The target is the Imelysin-like domain-containing protein from Pinguiochrysidaceae, and the binder is a nanobody.

Target, numbered straight along the chain: MAAVPAMLALGQAKPANALSSSDENRLRTGYKNLNYLLENWDKETTKCNAAGGCVRTPDNIRYYLGMRSTTDPLFQVEKLFIKAGADIDGEDGERFEDALNEWNRHVEQANIMAYTSSWGEANPGGGQDRINQFATKAFNEVQLARDALGTMVDVLNVSL
Starting nanobody, numbered the same simple way: QVQLQESGGGLVQPGGSLRLSCAASGLIGRVIFSSWYRQAPGKERELVATTNLELGFTQYADSVKGRFTISRDNAKNTVSLQMNSLKPEDTAVYYCNLHFLRGGDFPPYWGQGTQVTVSS

Here is the predicted structure of the unmutated complex.
Amino acid sequence: MAAVPAMLALGQAKPANALSSSDENRLRTGYKNLNYLLENWDKETTKCNAAGGCVRTPDNIRYYLGMRSTTDPLFQVEKLFIKAGADIDGEDGERFEDALNEWNRHVEQANIMAYTSSWGEANPGGGQDRINQFATKAFNEVQLARDALGTMVDVLNVSL
Amino acid sequence: QVQLQESGGGLVQPGGSLRLSCAASGLIGRVIFSSWYRQAPGKERELVATTNLELGFTQYADSVKGRFTISRDNAKNTVSLQMNSLKPEDTAVYYCNLHFLRGGDFPPYWGQGTQVTVSS
């Protein structure tokens, strides 16, 4: 086999993406953390006192979705994806764009549903069935958001 | 900043009706919960009605069910409370409360209140 095709492939190898190593690490950390959240959902979305009294808290889900502080792994990750995806063509470009839209939609819905699940603890008229219903809906939205993130990082060739 | 202004309060006879309205102005995020609270003299503030149209969630205090109806006009950023079959025990200051989605957070805002008096 001639080495020339390998050199041309290296000279023509796609830039992996427009991301820095730091950005790639943020995405890996964010994806790993979303999986941890999903695997530990009740623990991470519930605050219990020593007497075993428990209430839902949406604060931790906001961290996992990049919504609590500027140091969250996924803080403003939409801006990063818009920039990284700008030059992706063809089927990969469509796949990336669809996943970005799904990410944005499911992250927003997860946040709203998690907030709604915590509403009844402090506000009259909340019921346990409503709290549990919206906590379950928030879990499902986080799953879909995690899947969309996985698709985007796959298209960007970010190893998880 | 968001400002809320209630209107529609007043004096009404028992059995009468009033319609309260709450208009939101200023920088407005997407409203997640629209609520009415009331506070009678010497009592704690209590929830009267709340709604979230996106999630199909509406709830009323037991004391007003079947008599009061909350509604929301997203295009005008207004929330209303139709109060029918009013009773003297409905006498209170009524407050609008909105929770907005802004930047992933849900800040609450309160109006200054409108007086409802039900008296012969």

The structures and the binding effects described here all come from computation; none of them was measured, and whether any of these designs really binds is unknown.

How's predicted binding affected by R30M + F106K? The parent, meaning the best design so far, is here the starting nanobody. Its R30, in the first binding loop (CDR1), forms a salt bridge with the target's E108. Its F106, in the third loop (CDR3), packs against the target's N111, I112 and Y115. Negatively, and by a large margin. The model gives no dependable pose for the pair, so no new contacts can be read. Methionine cannot replace arginine's charge, and lysine brings a charge to a spot where an aromatic ring was packing; either could hurt, and the trial doesn't separate them. The parent stays.

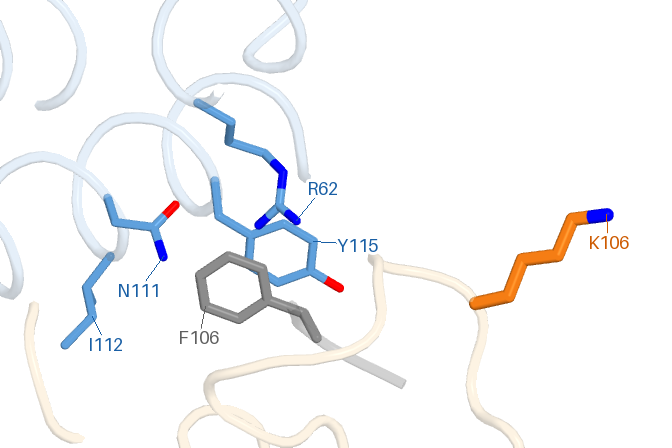
Binder edit F106K laid onto the earlier design's pose, with the old side chain in grey, the new one in orange, and target residues R62, N111, I112 and Y115 in blue. These views use one predicted model apiece and draw its polar contacts as dashes; the description keeps to bonds found in a majority of the models.

Is G104Q + F106R an upgrade over the parent for predicted binding? G104 sits in CDR3 and has no side chain to offer, but its backbone hydrogen-bonds to the target's R62 and N111. F106 is the ring packed on N111, I112 and Y115. No, it's a downgrade, and a large one. Again the predicted pose is too uncertain to show what Q104 and R106 touch. A likely factor is arginine's charge, a poor substitute for a nonpolar ring, though G104Q may share the blame. The parent is unchanged.

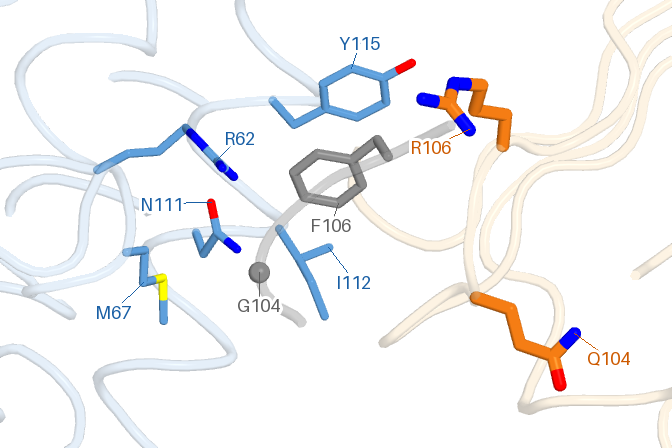
Binder edits G104Q and F106R laid onto the earlier design's pose, near target residues R62, M67, N111, I112 and Y115.

Should F106L be avoided? This edit stands alone, so whatever happens belongs to position 106. The phenylalanine's contacts are the target's N111, I112 and Y115, and leucine would keep the nonpolar character while giving up the ring. Yes, predicted binding drops, and steeply. No trustworthy pose emerges for L106. The inference is that greasiness alone isn't enough here and that the flat aromatic ring matters. The parent keeps F106.

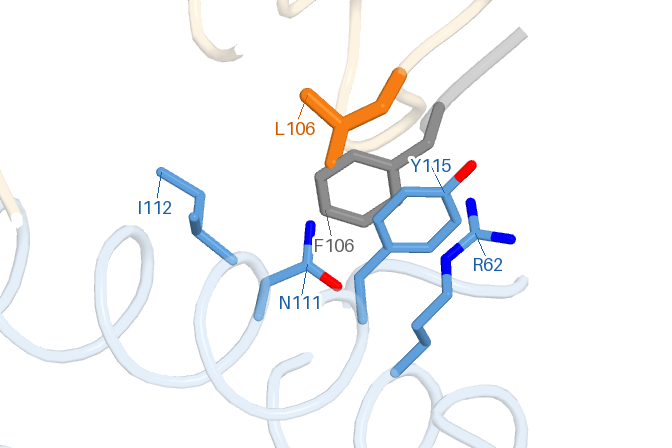
Binder edit F106L beside target residues R62, N111, I112 and Y115.

I was wondering whether you might tell me if the F106Y change makes this binder a weaker predicted binder of the target. It's another single edit, and this time the ring stays, with a hydroxyl group added. The old residue packs on N111, I112 and Y115. Yes, a weaker binder by prediction, and much weaker. The contacts of Y106 can't be read with any confidence. Since the ring is kept, the added polar group, or the room it needs, is the likely problem. The parent carries on as it was.

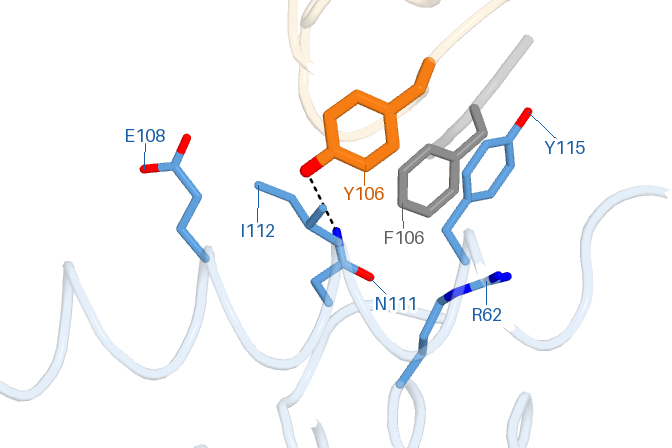
Binder edit F106Y beside target residues R62, E108, N111, I112 and Y115.

Say we engineered R30K + F106P into the binder. Gain, loss, or no real change in predicted binding? R30 holds the salt bridge with the target's E108, and lysine would keep the positive charge. F106 packs on N111, I112 and Y115, and proline would offer only a small, ringed but non-aromatic side chain. Loss, and a large one. The model settles on no reliable pose, so it's unclear whether K30 still pairs with E108. Losing the aromatic side chain at 106 is a reasonable suspect, but the two edits come as a package. Neither is carried forward.

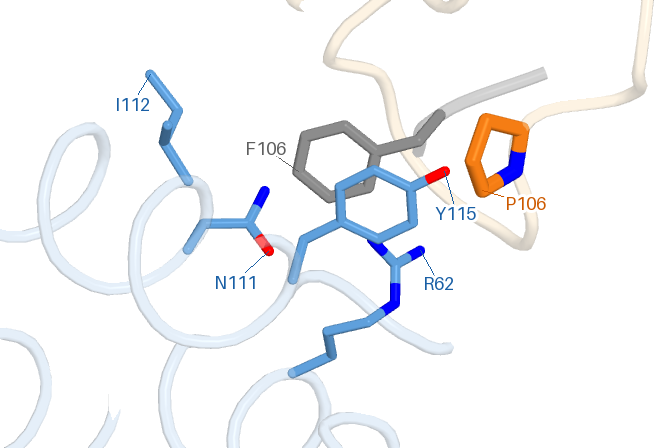
Binder edit F106P laid onto the earlier design's pose, near target residues R62, N111, I112 and Y115.

Does H99R + F106L favour predicted binding or disfavour it? H99, in CDR3, hydrogen-bonds to the target's Y115, which is also one of the residues under F106, along with N111 and I112. Disfavours it, plainly. There's no firm pose from which to read contacts for R99 or L106. F106L is already costly by itself, so the missing aromatic ring probably contributes; what H99R adds or takes away can't be told from this trial. The parent keeps both original residues.

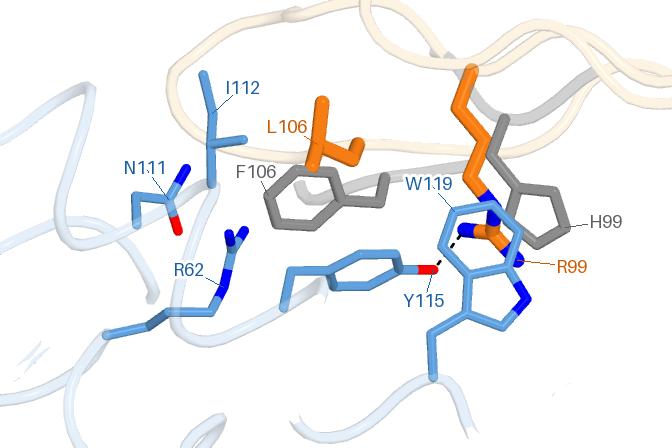
Binder edits H99R and F106L beside target residues R62, N111, I112, Y115 and W119.

How's predicted binding affected by F33Y + L55D? F33, in CDR1, packs on the target's Y115, T116 and W119. L55, in the second loop (CDR2), packs on M113, T116 and F134. Negatively, with a big fall. The new side chains have no pose clear enough to interpret. Aspartate puts a negative charge where leucine was meeting largely nonpolar neighbours, which is a plausible cost, but F33Y was never tested apart from it. The parent stays.

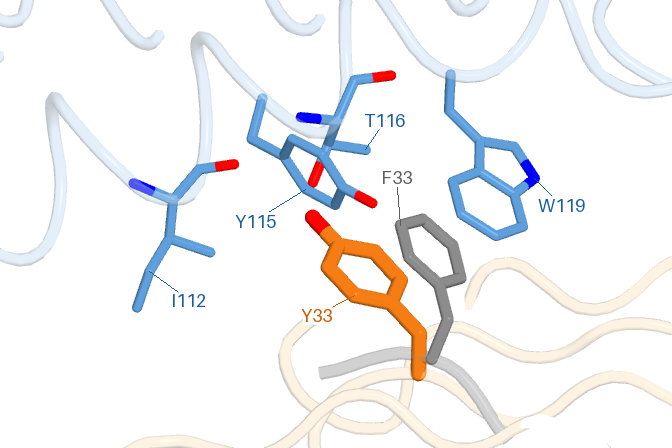
Binder edit F33Y laid onto the earlier design's pose, near target residues I112, Y115, T116 and W119.

Is D105N an upgrade over the parent for predicted binding? D105 is in CDR3, where it makes only marginal contact with the target's R62. Asparagine is nearly the same size but carries no charge. No, it's a downgrade, a plain one. N105 still sits at the edge of R62 and now grazes M67 too. Having slightly more to touch doesn't help, so the likely loss is the attraction between aspartate's negative charge and arginine's positive one. D105 remains.

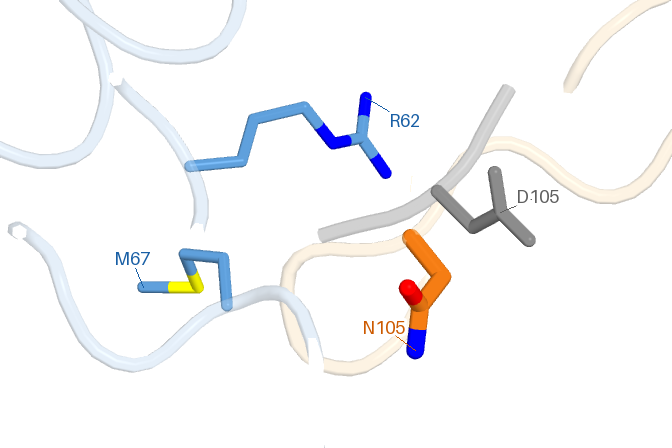
Binder edit D105N beside target residues R62 and M67.

Should F33S + G104Q be avoided? F33 covers the target's Y115, T116 and W119, while G104 makes its backbone hydrogen bonds to R62 and N111. Yes, predicted binding drops a long way. No pose is solid enough to say what S33 or Q104 does. Serine is small and polar, so it probably gives up much of the nonpolar contact with the target's aromatic residues; the share due to G104Q is unknown. The parent is still the starting nanobody.

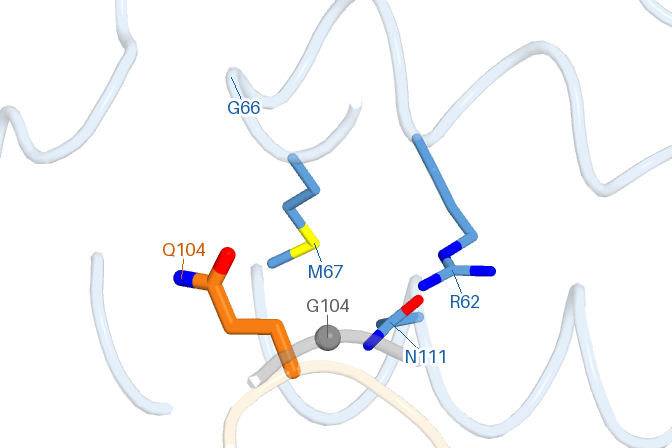
Binder edit G104Q beside target residues R62, G66, M67 and N111.

I was wondering whether you might tell me if the N52F + G104Y change makes this binder a weaker predicted binder of the target. N52, in CDR2, only grazes the target's T116. G104 has its backbone hydrogen bonds to R62 and N111, and no side chain. Not weaker; stronger, in fact, by prediction. F52 now packs properly on T116. Y104 keeps both backbone hydrogen bonds and also packs on M67. Two larger aromatic side chains plausibly fill space that was poorly used, though the trial can't say which matters more. Both edits are carried forward into a new parent.

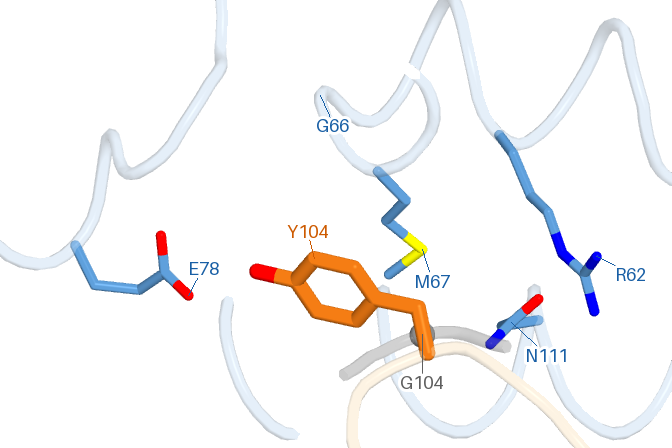
Binder edit G104Y beside target residues R62, G66, M67, E78 and N111.

Say we engineered F33I into the binder. Gain, loss, or no real change in predicted binding? The parent now holds F52 and Y104, and its F33 packs on the target's Y115, T116 and W119. Isoleucine stays nonpolar but is smaller and has no ring. Gain, a plain one. I33 still packs on Y115 and W119 but no longer on T116. The contact list gets shorter, so it doesn't explain the improvement; at most, it suggests that a nonpolar side chain suffices here without being aromatic. I33 joins the parent.

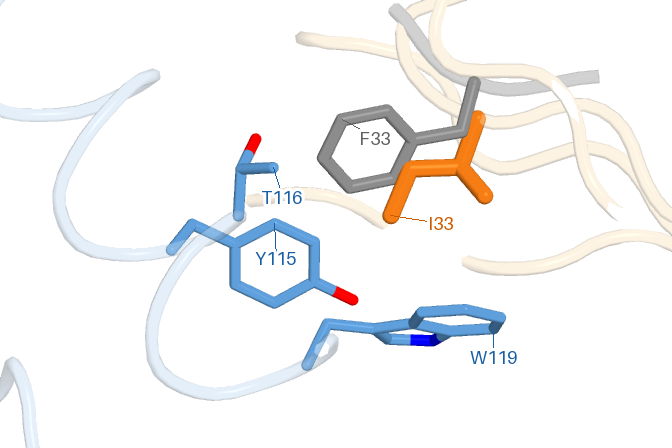
Binder edit F33I beside target residues Y115, T116 and W119.

Does R102E + P107I favour predicted binding or disfavour it? Both residues are in CDR3, and neither has a lasting contact with the target. The edits reverse a charge and swap a rigid proline for a nonpolar isoleucine. Neither, it seems. E102 and I107 don't reach the target either, although H99 elsewhere in the loop gains packing on the target's Y115. With both positions off the interface, a small effect is unsurprising. The edits are not kept.

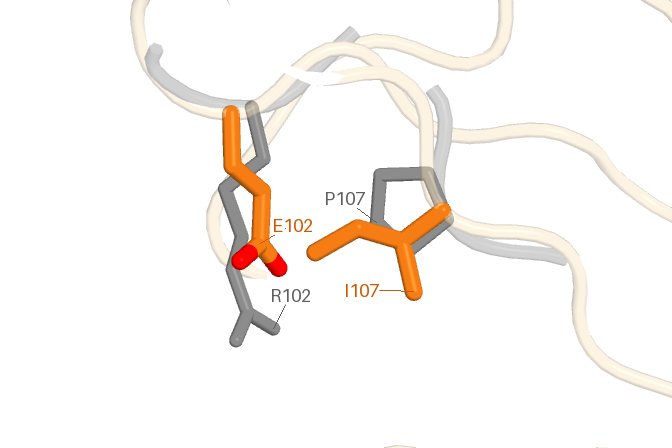
Binder edits R102E and P107I, with no target residue close enough to be drawn.

How's predicted binding affected by F57Y + F106Y? In the parent, F57 in CDR2 packs on the target's R130 and F134, and F106 packs on N111, I112 and Y115. Negatively, and heavily. This time the contacts can be read. Y57 keeps R130 but loses F134, which F52 picks up. Y106 holds I112 and Y115, with a backbone hydrogen bond to Y115, but loses N111. Nearby, L101 lets go of I112, and Y104 loses its backbone hydrogen bond to N111. The extra hydroxyl at 106 probably unsettles this part of CDR3, as F106Y is costly alone too; F57Y's share stays open. The parent keeps both phenylalanines.

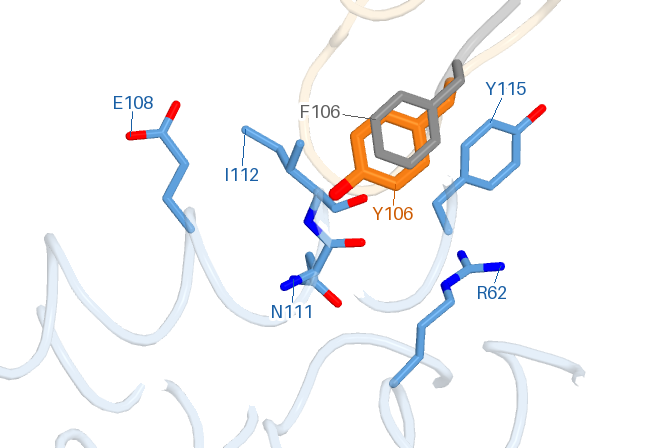
Binder edit F106Y beside target residues R62, E108, N111, I112 and Y115.

Is I33M an upgrade over the parent for predicted binding? I33 packs on the target's Y115 and W119, and methionine is nonpolar too, but longer and more flexible. No, it's a sideways move. M33 keeps W119 and loses Y115, and L101 drops its packing on I112. The lost contacts might suggest a penalty, yet none shows; perhaps the shared nonpolar character is what counts. I33 stays in the parent.

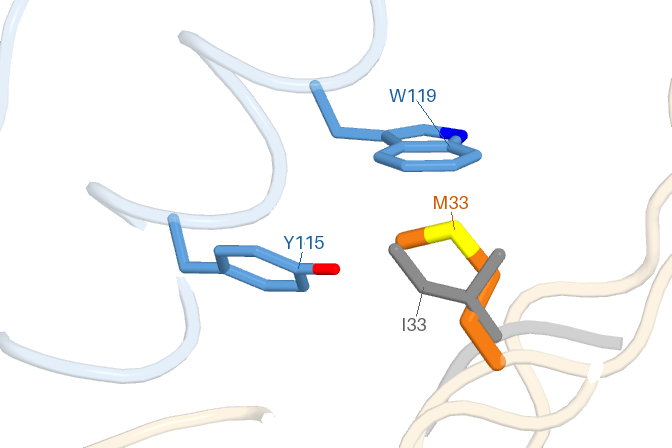
Binder edit I33M beside target residues Y115 and W119.

Should F100V + P107V be avoided? Both positions are in CDR3, and neither F100 nor P107 has a steady contact with the target. No, it boosts predicted binding, plainly. V100 and V107 don't touch the target either. The changes appear elsewhere: H99 adds packing on Y115, and Y104 adds a hydrogen bond to the target's E78. The new hydrogen bond may help, but the contacts don't show how the valines bring it about. Both valines are carried forward.

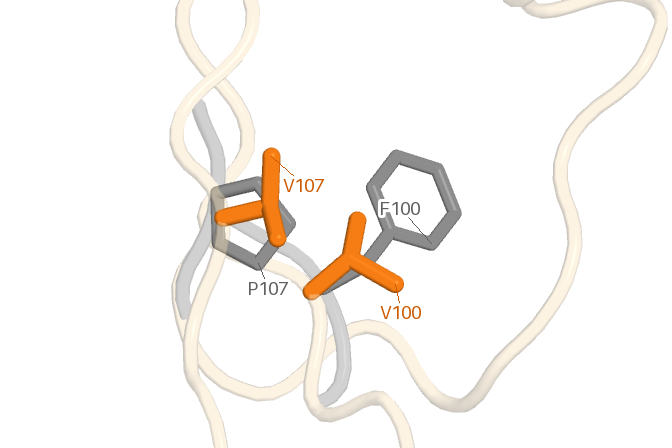
Binder edits F100V and P107V, with no target residue close enough to be drawn.

I was wondering whether you might tell me if the L101G + F106L change makes this binder a weaker predicted binder of the target. In the parent, L101 packs on the target's E108 and I112, next to F106 on N111, I112 and Y115. Yes, a weaker binder by prediction, and by a wide margin. The pose is too unsure to assign contacts to G101 or L106. Glycine has no side chain to pack with and leucine has no ring, so nonpolar contact around I112 probably shrinks; the trial doesn't divide the loss between them. Neither edit is kept.

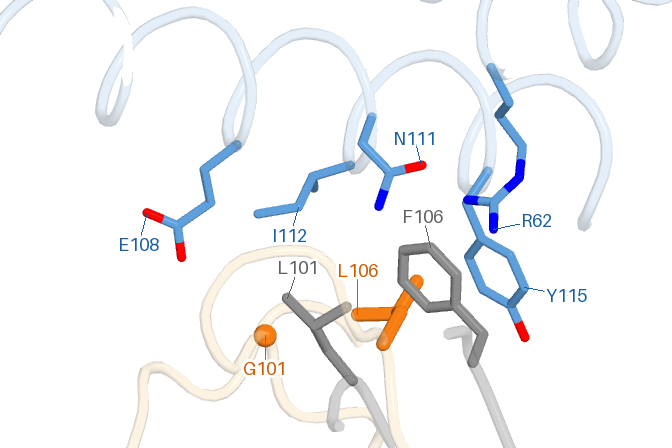
Binder edits L101G and F106L beside target residues R62, E108, N111, I112 and Y115.

The overall best is therefore the parent that came out of F100V + P107V. It carries N52F, G104Y, F33I, F100V and P107V, and its predicted binding is far better than the starting nanobody's, with moderate confidence in the modelled interface.

Final nanobody: QVQLQESGGGLVQPGGSLRLSCAASGLIGRVIISSWYRQAPGKERELVATTFLELGFTQYADSVKGRFTISRDNAKNTVSLQMNSLKPEDTAVYYCNLHVLRGYDFVPYWGQGTQVTVSS

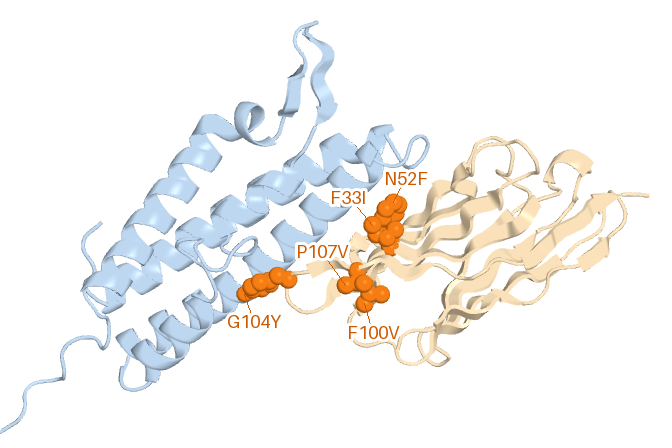
The whole final complex, with the target in pale blue, the binder in pale orange, and the side chains that differ from the start as orange spheres.

So what does this target want from a binder? The predictions favour, above all, phenylalanine at 106, packed on the target's N111, I112 and Y115. Leucine and tyrosine each fail there as single edits, and lysine, arginine and proline appear only in losing pairs, so both the ring and its lack of a polar group seem to matter. Next to it, a negative charge at 105 is worth keeping: D105 forms a salt bridge with R62 in the final model, and neutral asparagine does worse.

At 33, facing Y115 and W119, a nonpolar side chain is favoured. Isoleucine beats phenylalanine and methionine matches isoleucine, while serine and tyrosine appear only in losing pairs. Aromatic residues at 52 and 104 are favoured as a pair, reaching T116, W119, M67 and E78. Glutamine at 104 turns up only in losing combinations, so its own effect is unsettled.

Other positions look sensible to leave alone, with less certainty. R30 pairs with E108, L55 and F57 pack around F134, H99 meets Y115, and L101 meets I112. Changes to them lose, but always alongside another edit. Finally, CDR3 positions off the interface can still matter: valines at 100 and 107 help together, while R102E + P107I changes little. The main things to avoid are charge, extra polarity or a missing ring at 106, and loss of the charge at 105.